An arginine on one of the target's strands puts a positive charge in the middle of the site studied here, which also offers an aspartate, two phenylalanines and a leucine on a helix. The target is deoxyuridine 5'-triphosphate nucleotidohydrolase from Opisthokonta, the enzyme that hydrolyses dUTP to dUMP, and the binder is a helical miniprotein of 81 residues.

Target sequence: MSTTDTEIEPSSTTATMKSPPKRKLQESEEPSSKKIRTDNETNIEKFNDENSSYVLRVKKHNKNAKLPYRSSTHAAGYDLYASDDVIVPANGKILVPTGISLQIPLGYYGRVAPRSGLALNYHLDVGAGVIDADYRGQVGILLFNFSKEDYQVKIGTKIAQLLLEKIITPLVEEVDDLESTDRGEGGFGSTGISDSEPTKEN

Starting binder: GEFSREQLETLAEVRYKHMLKKAELFYPDSDISPEDLFDRRVSRVKTDFGLDDEDYEFVKELLLEKKEEFVEFVRKVRESR

Folding the sequences together gives this model.
Amino acid sequence: MSTTDTEIEPSSTTATMKSPPKRKLQESEEPSSKKIRTDNETNIEKFNDENSSYVLRVKKHNKNAKLPYRSSTHAAGYDLYASDDVIVPANGKILVPTGISLQIPLGYYGRVAPRSGLALNYHLDVGAGVIDADYRGQVGILLFNFSKEDYQVKIGTKIAQLLLEKIITPLVEEVDDLESTDRGEGGFGSTGISDSEPTKEN
Amino acid sequence: GEFSREQLETLAEVRYKHMLKKAELFYPDSDISPEDLFDRRVSRVKTDFGLDDEDYEFVKELLLEKKEEFVEFVRKVRESR
């Protein structure tokens, strides 16, 4: 029996970078580092209390970068834009820079998802990846091209979307035994998963 | 739904090719079962492509028809290591 940690999907889509320095979240009592603007902050604070850190802060690293944008009130994701011209090779892949870094609200993570039009018309897909709330590196989008023709990405092209998904991060407690379930240890299709519900945890 | 059946078939095909490519590129000594890997990837399709319930169920059905093929592919890739 292998005790090897199971690799989830390989990753590494976006920036492919996990937050390299491990932040000790909790000692941060960095609440003092409010980063927020100070002028007229009362209204912002009341709004934030109601929605709990409902601001996506973005840093642009060059003049070609664009802020993430939701095209409608009900859009699931924010458009992400290329900051460089690149060619996605036929049957290949490339990392497309966005020229931005993100401060995702605590309690959420970012997930890079494709744009359906690019998938439909050019057979492009993105390598899905997780952007942790404390990641401050530049965001890159790994585009795969499953067509037989190169695809030209130009500066300002909408190449993906960013979904912000809520998560919980409970404390980890080591135990000697786990509670039993119907599935037990029979992971190989032993449950009727995926026939109706997406995984709730992610 | 919002997409035609032909469009949904194309989305399923593109995603399935991506799933195979990832399995090929990352055939490490991973312990995740090929079935769980498949299910995980399919579960994200709805939000990845912004599908409503009806469209998602159709794409999911198409992908599930390929589950045995995917599982066998992953096992072959892992055995070739």

Every structure and outcome here comes from computation, and no affinity has been measured.

At the start, the binder's first helix runs past the target's Leu120, His123, Asp125, Phe144 and Phe146. Its second helix faces the target's arginine, Arg111, along with Ala113, Pro114, Ser116 and Ala119. Each trial alters the baseline, the best design so far, and is compared with it.

## Trial 1: Positions 7 and 39

With Gln7→Glu in the first helix and Asp39→Asn in the second, the modelled interaction gets stronger. Residue 7 rests against the target's Leu120 as either glutamine or glutamate, side chains of nearly the same shape. Residue 39 has no lasting contact with the target in either form. The contacts therefore do not explain the gain, and neither change can be credited alone. Both enter the baseline.

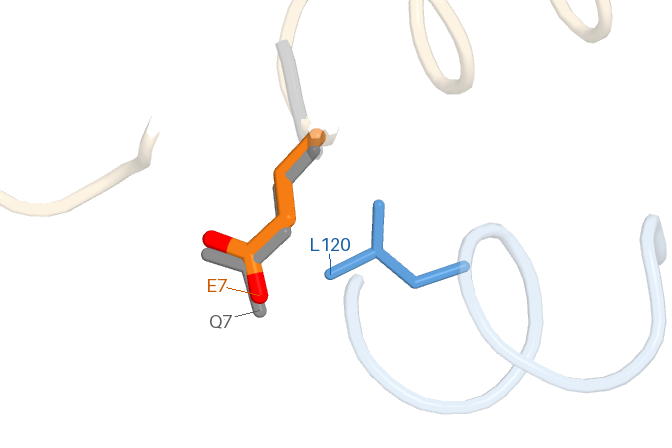
Gln7→Glu beside the target's Leu120, with the old side chain in gray, the new one in orange and target residues in blue. These views use one predicted model apiece and draw its polar contacts as dashes; some don't hold up in repeat predictions, and the text doesn't count them.

## Trial 2: Positions 15 and 25

Arg15→Glu and Leu25→Thr, both in the first helix, are predicted to diminish binding sharply. In the baseline, Arg15 forms a salt bridge with the target's Asp125, and Leu25 lies against the target's Lys93 and Phe144. The variant cannot be placed on the target with confidence, so its contacts are unknown.

Either change could plausibly do harm. Glutamate would bring a negative charge toward an aspartate, while threonine is smaller and more polar than leucine and less comfortable in a helix. Neither is kept.

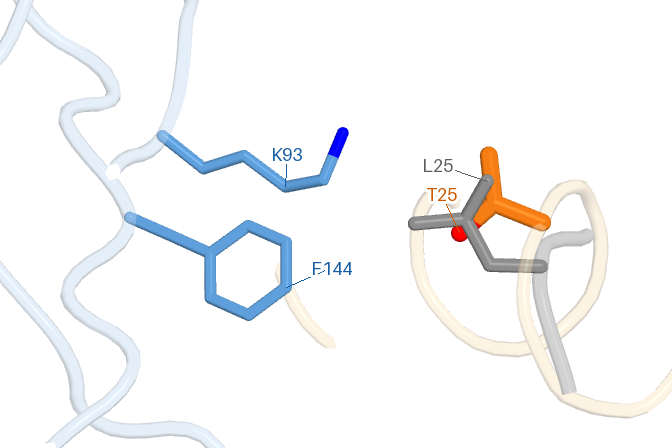
Leu25→Thr near the target's Lys93 and Phe144, with the variant laid onto the earlier design's pose.

## Trial 3: Position 22

Lys22→Arg, in the first helix, comes out ahead in the prediction. The lysine donates a hydrogen bond to the backbone of the target's Ala128. The arginine instead makes a salt bridge with the target's Glu9, and the binder settles into a shifted pose. Arginine keeps the positive charge but reaches farther and has a flat tip well suited to a carboxylate. That may help, although the shift makes it hard to credit one contact. Arg22 is carried forward.

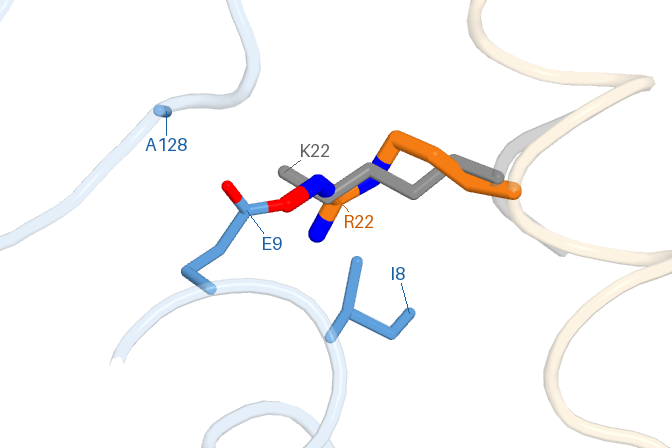
Lys22→Arg with the target's Ile8, Glu9 and Ala128, the old binder laid onto the new pose.

## Trial 4: Position 15

After Arg15→Tyr, the modelled interface deteriorates severely. Tyrosine has no positive charge with which to sustain the salt bridge to the target's Asp125, and no reliable pose emerges. Because this change comes alone, it shows that replacing Arg15 can be enough to undo the predicted complex. An acidic and an aromatic replacement have now both accompanied large losses, which suggests that the charge pairing is an anchor. Arg15 stays.

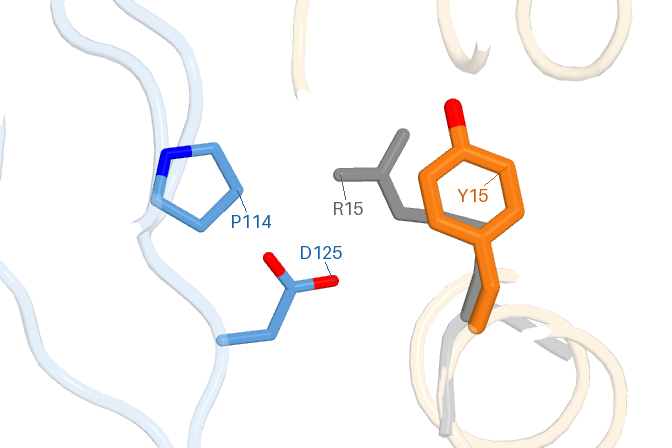
Arg15→Tyr near the target's Pro114 and Asp125, with the variant laid onto the earlier design's pose.

## Trial 5: Position 47

Thr47→Ser, in the second helix, leaves the modelled interaction about as strong as before. Both side chains carry a hydroxyl, and both hydrogen-bond to the target's Arg111. The pose moves, and the binder's Arg44 comes to rest against Arg111 too. Threonine's extra methyl group appears to matter little, and the baseline is unchanged.

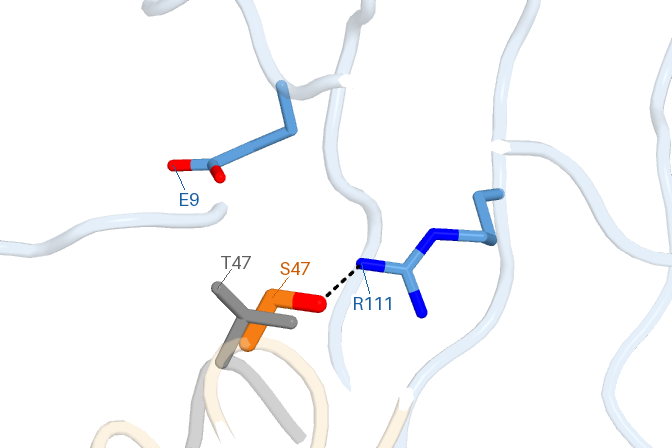
Thr47→Ser with the target's Glu9 and Arg111.

## Trial 6: Position 48

The modelled interaction gets weaker with Asp48→Glu, in the second helix. Aspartate forms a salt bridge with the target's Arg111 and touches Pro114. Glutamate, in a shifted pose, lies against the target's Ala113 and Pro114 but loses the salt bridge. Since the charge is the same, the likely problem is length: one more methylene seems to carry the carboxylate out of position. Asp48 is retained.

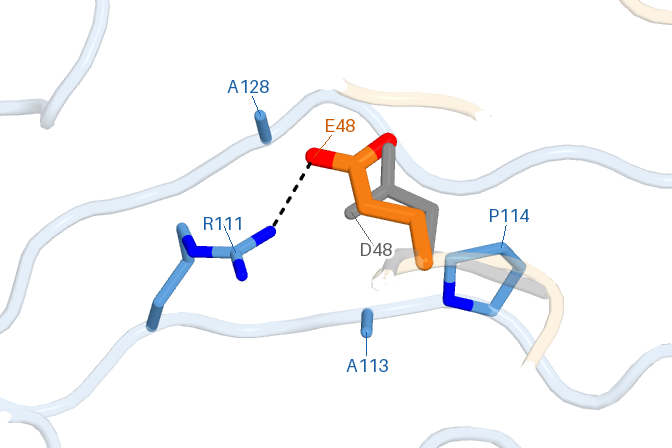
Asp48→Glu among the target's Arg111, Ala113, Pro114 and Ala128.

## Trial 7: Position 41

Arg41→Thr makes no appreciable difference to the prediction. Neither side chain at this second-helix position holds a steady contact with the target, which probably explains why losing so much length and a charge is tolerated, even though the pose shifts. The change is not adopted.

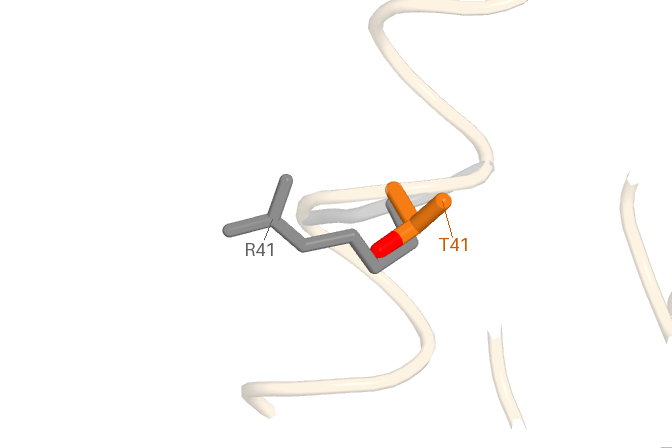
Arg41→Thr with the old binder laid onto the new pose and no target residue close enough to be drawn.

## Trial 8: Positions 18 and 44

When His18→Ala in the first helix is combined with Arg44→Glu in the second, the modelled interface improves. Alanine gives up the histidine's hydrogen bond to the target's Asp125 but still sits against Asp125, Phe144 and Phe146. Arg44 only grazes the target's Arg111 and Ala128, whereas Glu44 lies against Arg111 and forms a salt bridge with it.

The pose also adjusts. The binder's Phe26 meets the target's Leu142, and Asp48 meets Ala113. The binder's Thr47 trades its hydrogen bond to Arg111 for contact with the target's Leu163, while its Phe3 leaves Ser116.

A small, helix-favoring alanine may let the first helix seat better, and glutamate complements a nearby positive charge. This trial cannot separate those explanations. Both changes join the baseline.

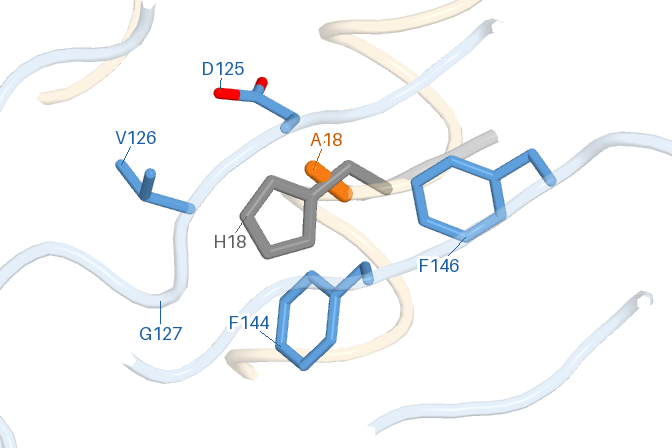
His18→Ala with the target's Asp125, Val126, Gly127, Phe144 and Phe146.

## Trial 9: Positions 40 and 48

Arg40→Ser with Asp48→Asn, both in the second helix, comes out behind in the prediction. Serine loses the arginine's contact with the target's Ile8. Asparagine still touches the target's Pro114 and keeps a backbone hydrogen bond to Gln161, but it leaves Ala113 and offers Arg111 a hydrogen bond in place of a salt bridge.

As the pose shifts, the binder's Phe3 reaches the target's Ser116, Val14 reaches Asp125, and Thr47 turns from Leu163 back to Arg111. Losing the salt bridge is a plausible cause of the decline, as it was with Glu48, though Ser40 may contribute. Both changes are dropped.

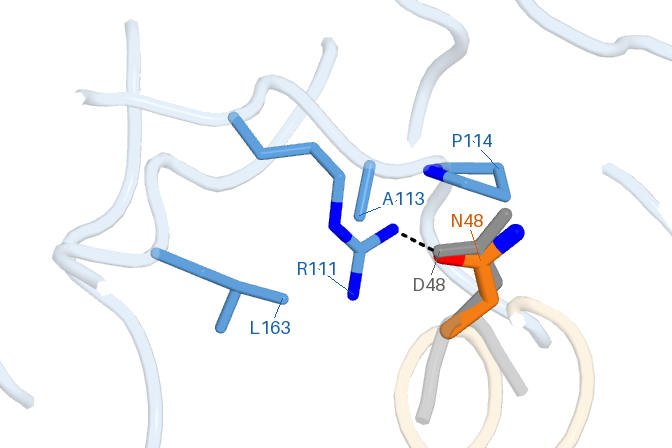
Asp48→Asn with the target's Arg111, Ala113, Pro114 and Leu163.

## Trial 10: Positions 47 and 66

Predicted binding holds roughly steady with Thr47→Ser and Lys66→Arg. Residue 66, in the third helix, has no lasting target contact either way. Serine exchanges the threonine's contact with the target's Leu163 for a hydrogen bond to Arg111. Meanwhile the binder's Glu44 loses its salt bridge to Arg111, and Phe3 regains the target's Ser116. These exchanges may simply balance, and the baseline stands.

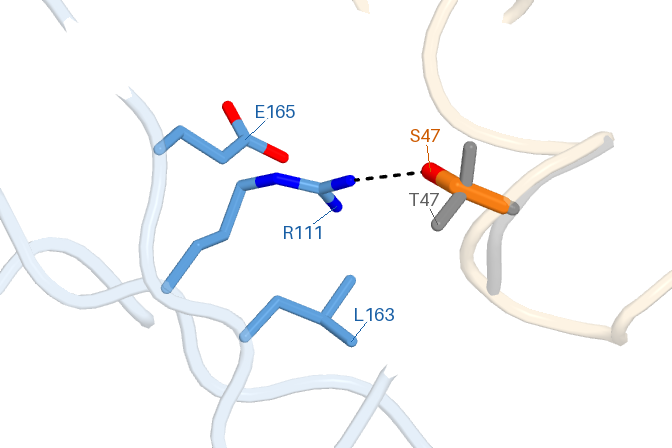
Thr47→Ser with the target's Arg111, Leu163 and Glu165.

## Trial 11: Positions 3 and 47

Phe3→Trp, in the opening loop, and Thr47→Gly together are predicted to diminish binding. The larger tryptophan touches the target's Ser116 as well as Leu120. Glycine, lacking a side chain, only brushes the target's Arg111 and Leu163. In the shifted pose, the binder's Leu11 comes away from Leu120, and Glu44 loses both its packing and its salt bridge with Arg111.

Tryptophan may crowd its neighbors, and glycine may loosen the second helix, but neither is tested alone. The baseline keeps Phe3 and Thr47.

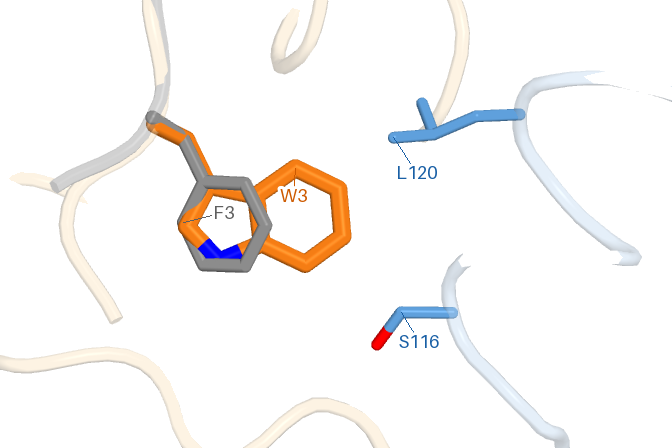
Phe3→Trp by the target's Ser116 and Leu120, the old binder laid onto the new pose.

## Trial 12: Positions 21 and 40

Lys21→Ala, in the first helix, paired with Arg40→Leu gives an essentially level prediction. Alanine still touches the target's Phe144, while leucine loses the arginine's contact with Ile8. The pose moves, separating the binder's Ala18 from Phe144 and Thr47 from the target's Leu163, and breaking Glu44's salt bridge to Arg111.

The Ile8 contact thus looks dispensable, which points toward Asn48 as the likelier cause of the decline in trial 9. Neither change is taken up.

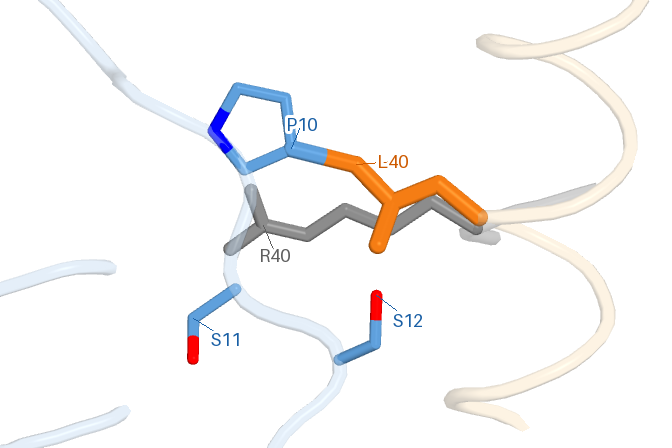
Arg40→Leu near the target's Pro10, Ser11 and Ser12, the old binder laid onto the new pose.

## Trial 13: Positions 21 and 47

With Lys21→Ala and Thr47→Ser, the modelled interface neither improves nor deteriorates noticeably. Ala21 stays against the target's Phe144, and Ser47 again hydrogen-bonds to Arg111 instead of touching Leu163. The pose shifts, with the binder's Ala18 leaving Phe144 and Glu44 losing its salt bridge. Serine and threonine seem interchangeable here, and the baseline remains as it is.

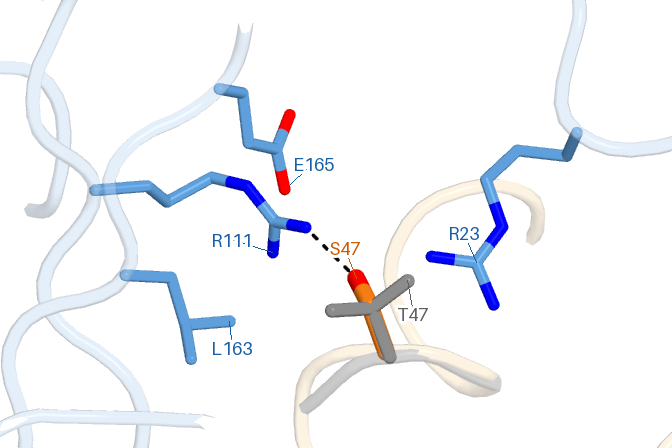
Thr47→Ser with the target's Arg23, Arg111, Leu163 and Glu165, the old binder laid onto the new pose.

## Trial 14: Positions 44 and 79

Glu44→Arg and Glu79→Ala come out about even with the baseline in the prediction. Residue 79, in the third helix, makes no steady target contact before or after. The restored arginine lies against the target's Arg111, bringing like charges together, but it also finds a salt bridge with the target's Glu165 and a hydrogen bond to Tyr109. In the altered pose, the binder's Thr47 swaps Leu163 for a hydrogen bond to Arg111, and Asp48 loses its backbone hydrogen bond to the target's Gln161.

Position 44 apparently accepts either charge, since each has a partner within reach. This cautions against attributing the gain in trial 8 to Glu44 alone. The changes are not kept.

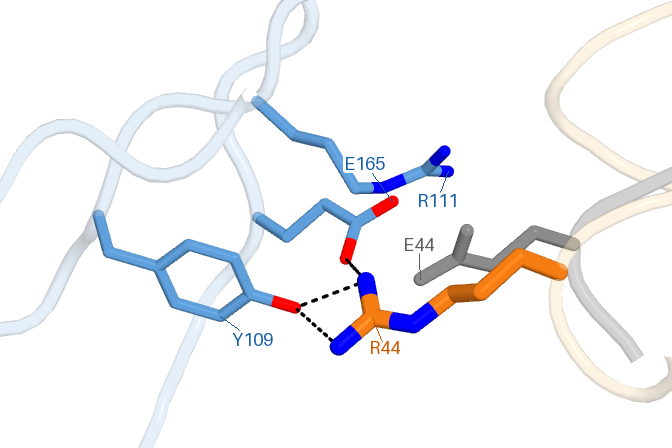
Glu44→Arg with the target's Tyr109, Arg111 and Glu165.

## Trial 15: Position 21

On its own, Lys21→Ala leaves predicted binding much the same. Lysine touches the target's Phe144, and alanine touches both Phe144 and Phe146. The binder's Ala18 loses contact with Phe144, and Glu44 loses its salt bridge to the target's Arg111. The lysine's charge and length seem unnecessary for lying against these aromatic rings, but removing them brings no gain, so Lys21 stays.

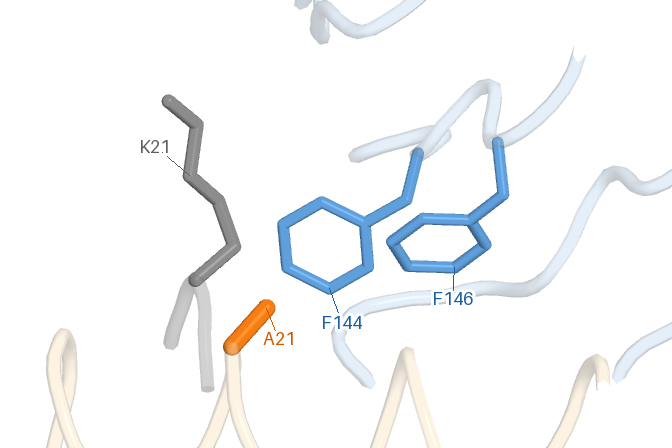
Lys21→Ala beside the target's Phe144 and Phe146.

## The resulting design

The best design is the one from trial 8, carrying Gln7→Glu, His18→Ala, Lys22→Arg, Asp39→Asn and Arg44→Glu. Its modelled interaction is far stronger than the starting binder's, and its interface is predicted with confidence. In this model Arg22 lies against the target's Gly127 and Phe144, so its earlier salt bridge to Glu9 has not persisted.

Final binder: GEFSREELETLAEVRYKAMLKRAELFYPDSDISPEDLFNRRVSEVKTDFGLDDEDYEFVKELLLEKKEEFVEFVRKVRESR

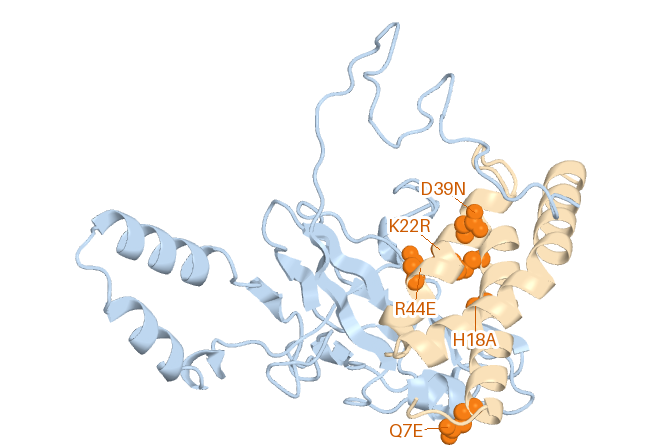
The whole final complex, with the target in pale blue, the binder in pale orange and side chains that differ from the start as orange spheres.

## What this target wants

The predictions most clearly favor two charge pairs: arginine at binder position 15 opposite the target's Asp125, and aspartate at 48 opposite Arg111. They also prefer arginine to lysine at 22.

Around these, the favored model spreads nonpolar contact along the site. The binder's Phe3, Glu7, Thr10 and Leu11 surround the target's Leu120, and Val14 meets His123. Binder residues 17, 18, 21, 22 and 25 cover the target's Phe144 and Phe146, with a small alanine sufficient at 18. The binder's Phe26 meets Leu142, and Phe49 rests on the target's Pro114, Ser116 and Ala119. Most of these contacts are not tested individually.

There is latitude for lysine or alanine at binder position 21, threonine or serine at 47, and apparently either charge at 44. Changes at 41, 66 and 79, which lack steady target contacts, bring no predicted gain.

Above all, the predictions argue against replacing Arg15 or lengthening Asp48. Neutralizing Asp48 also looks unfavorable, while Thr25, Trp3 and Gly47 are suspect only as members of pairs that fall behind in the prediction.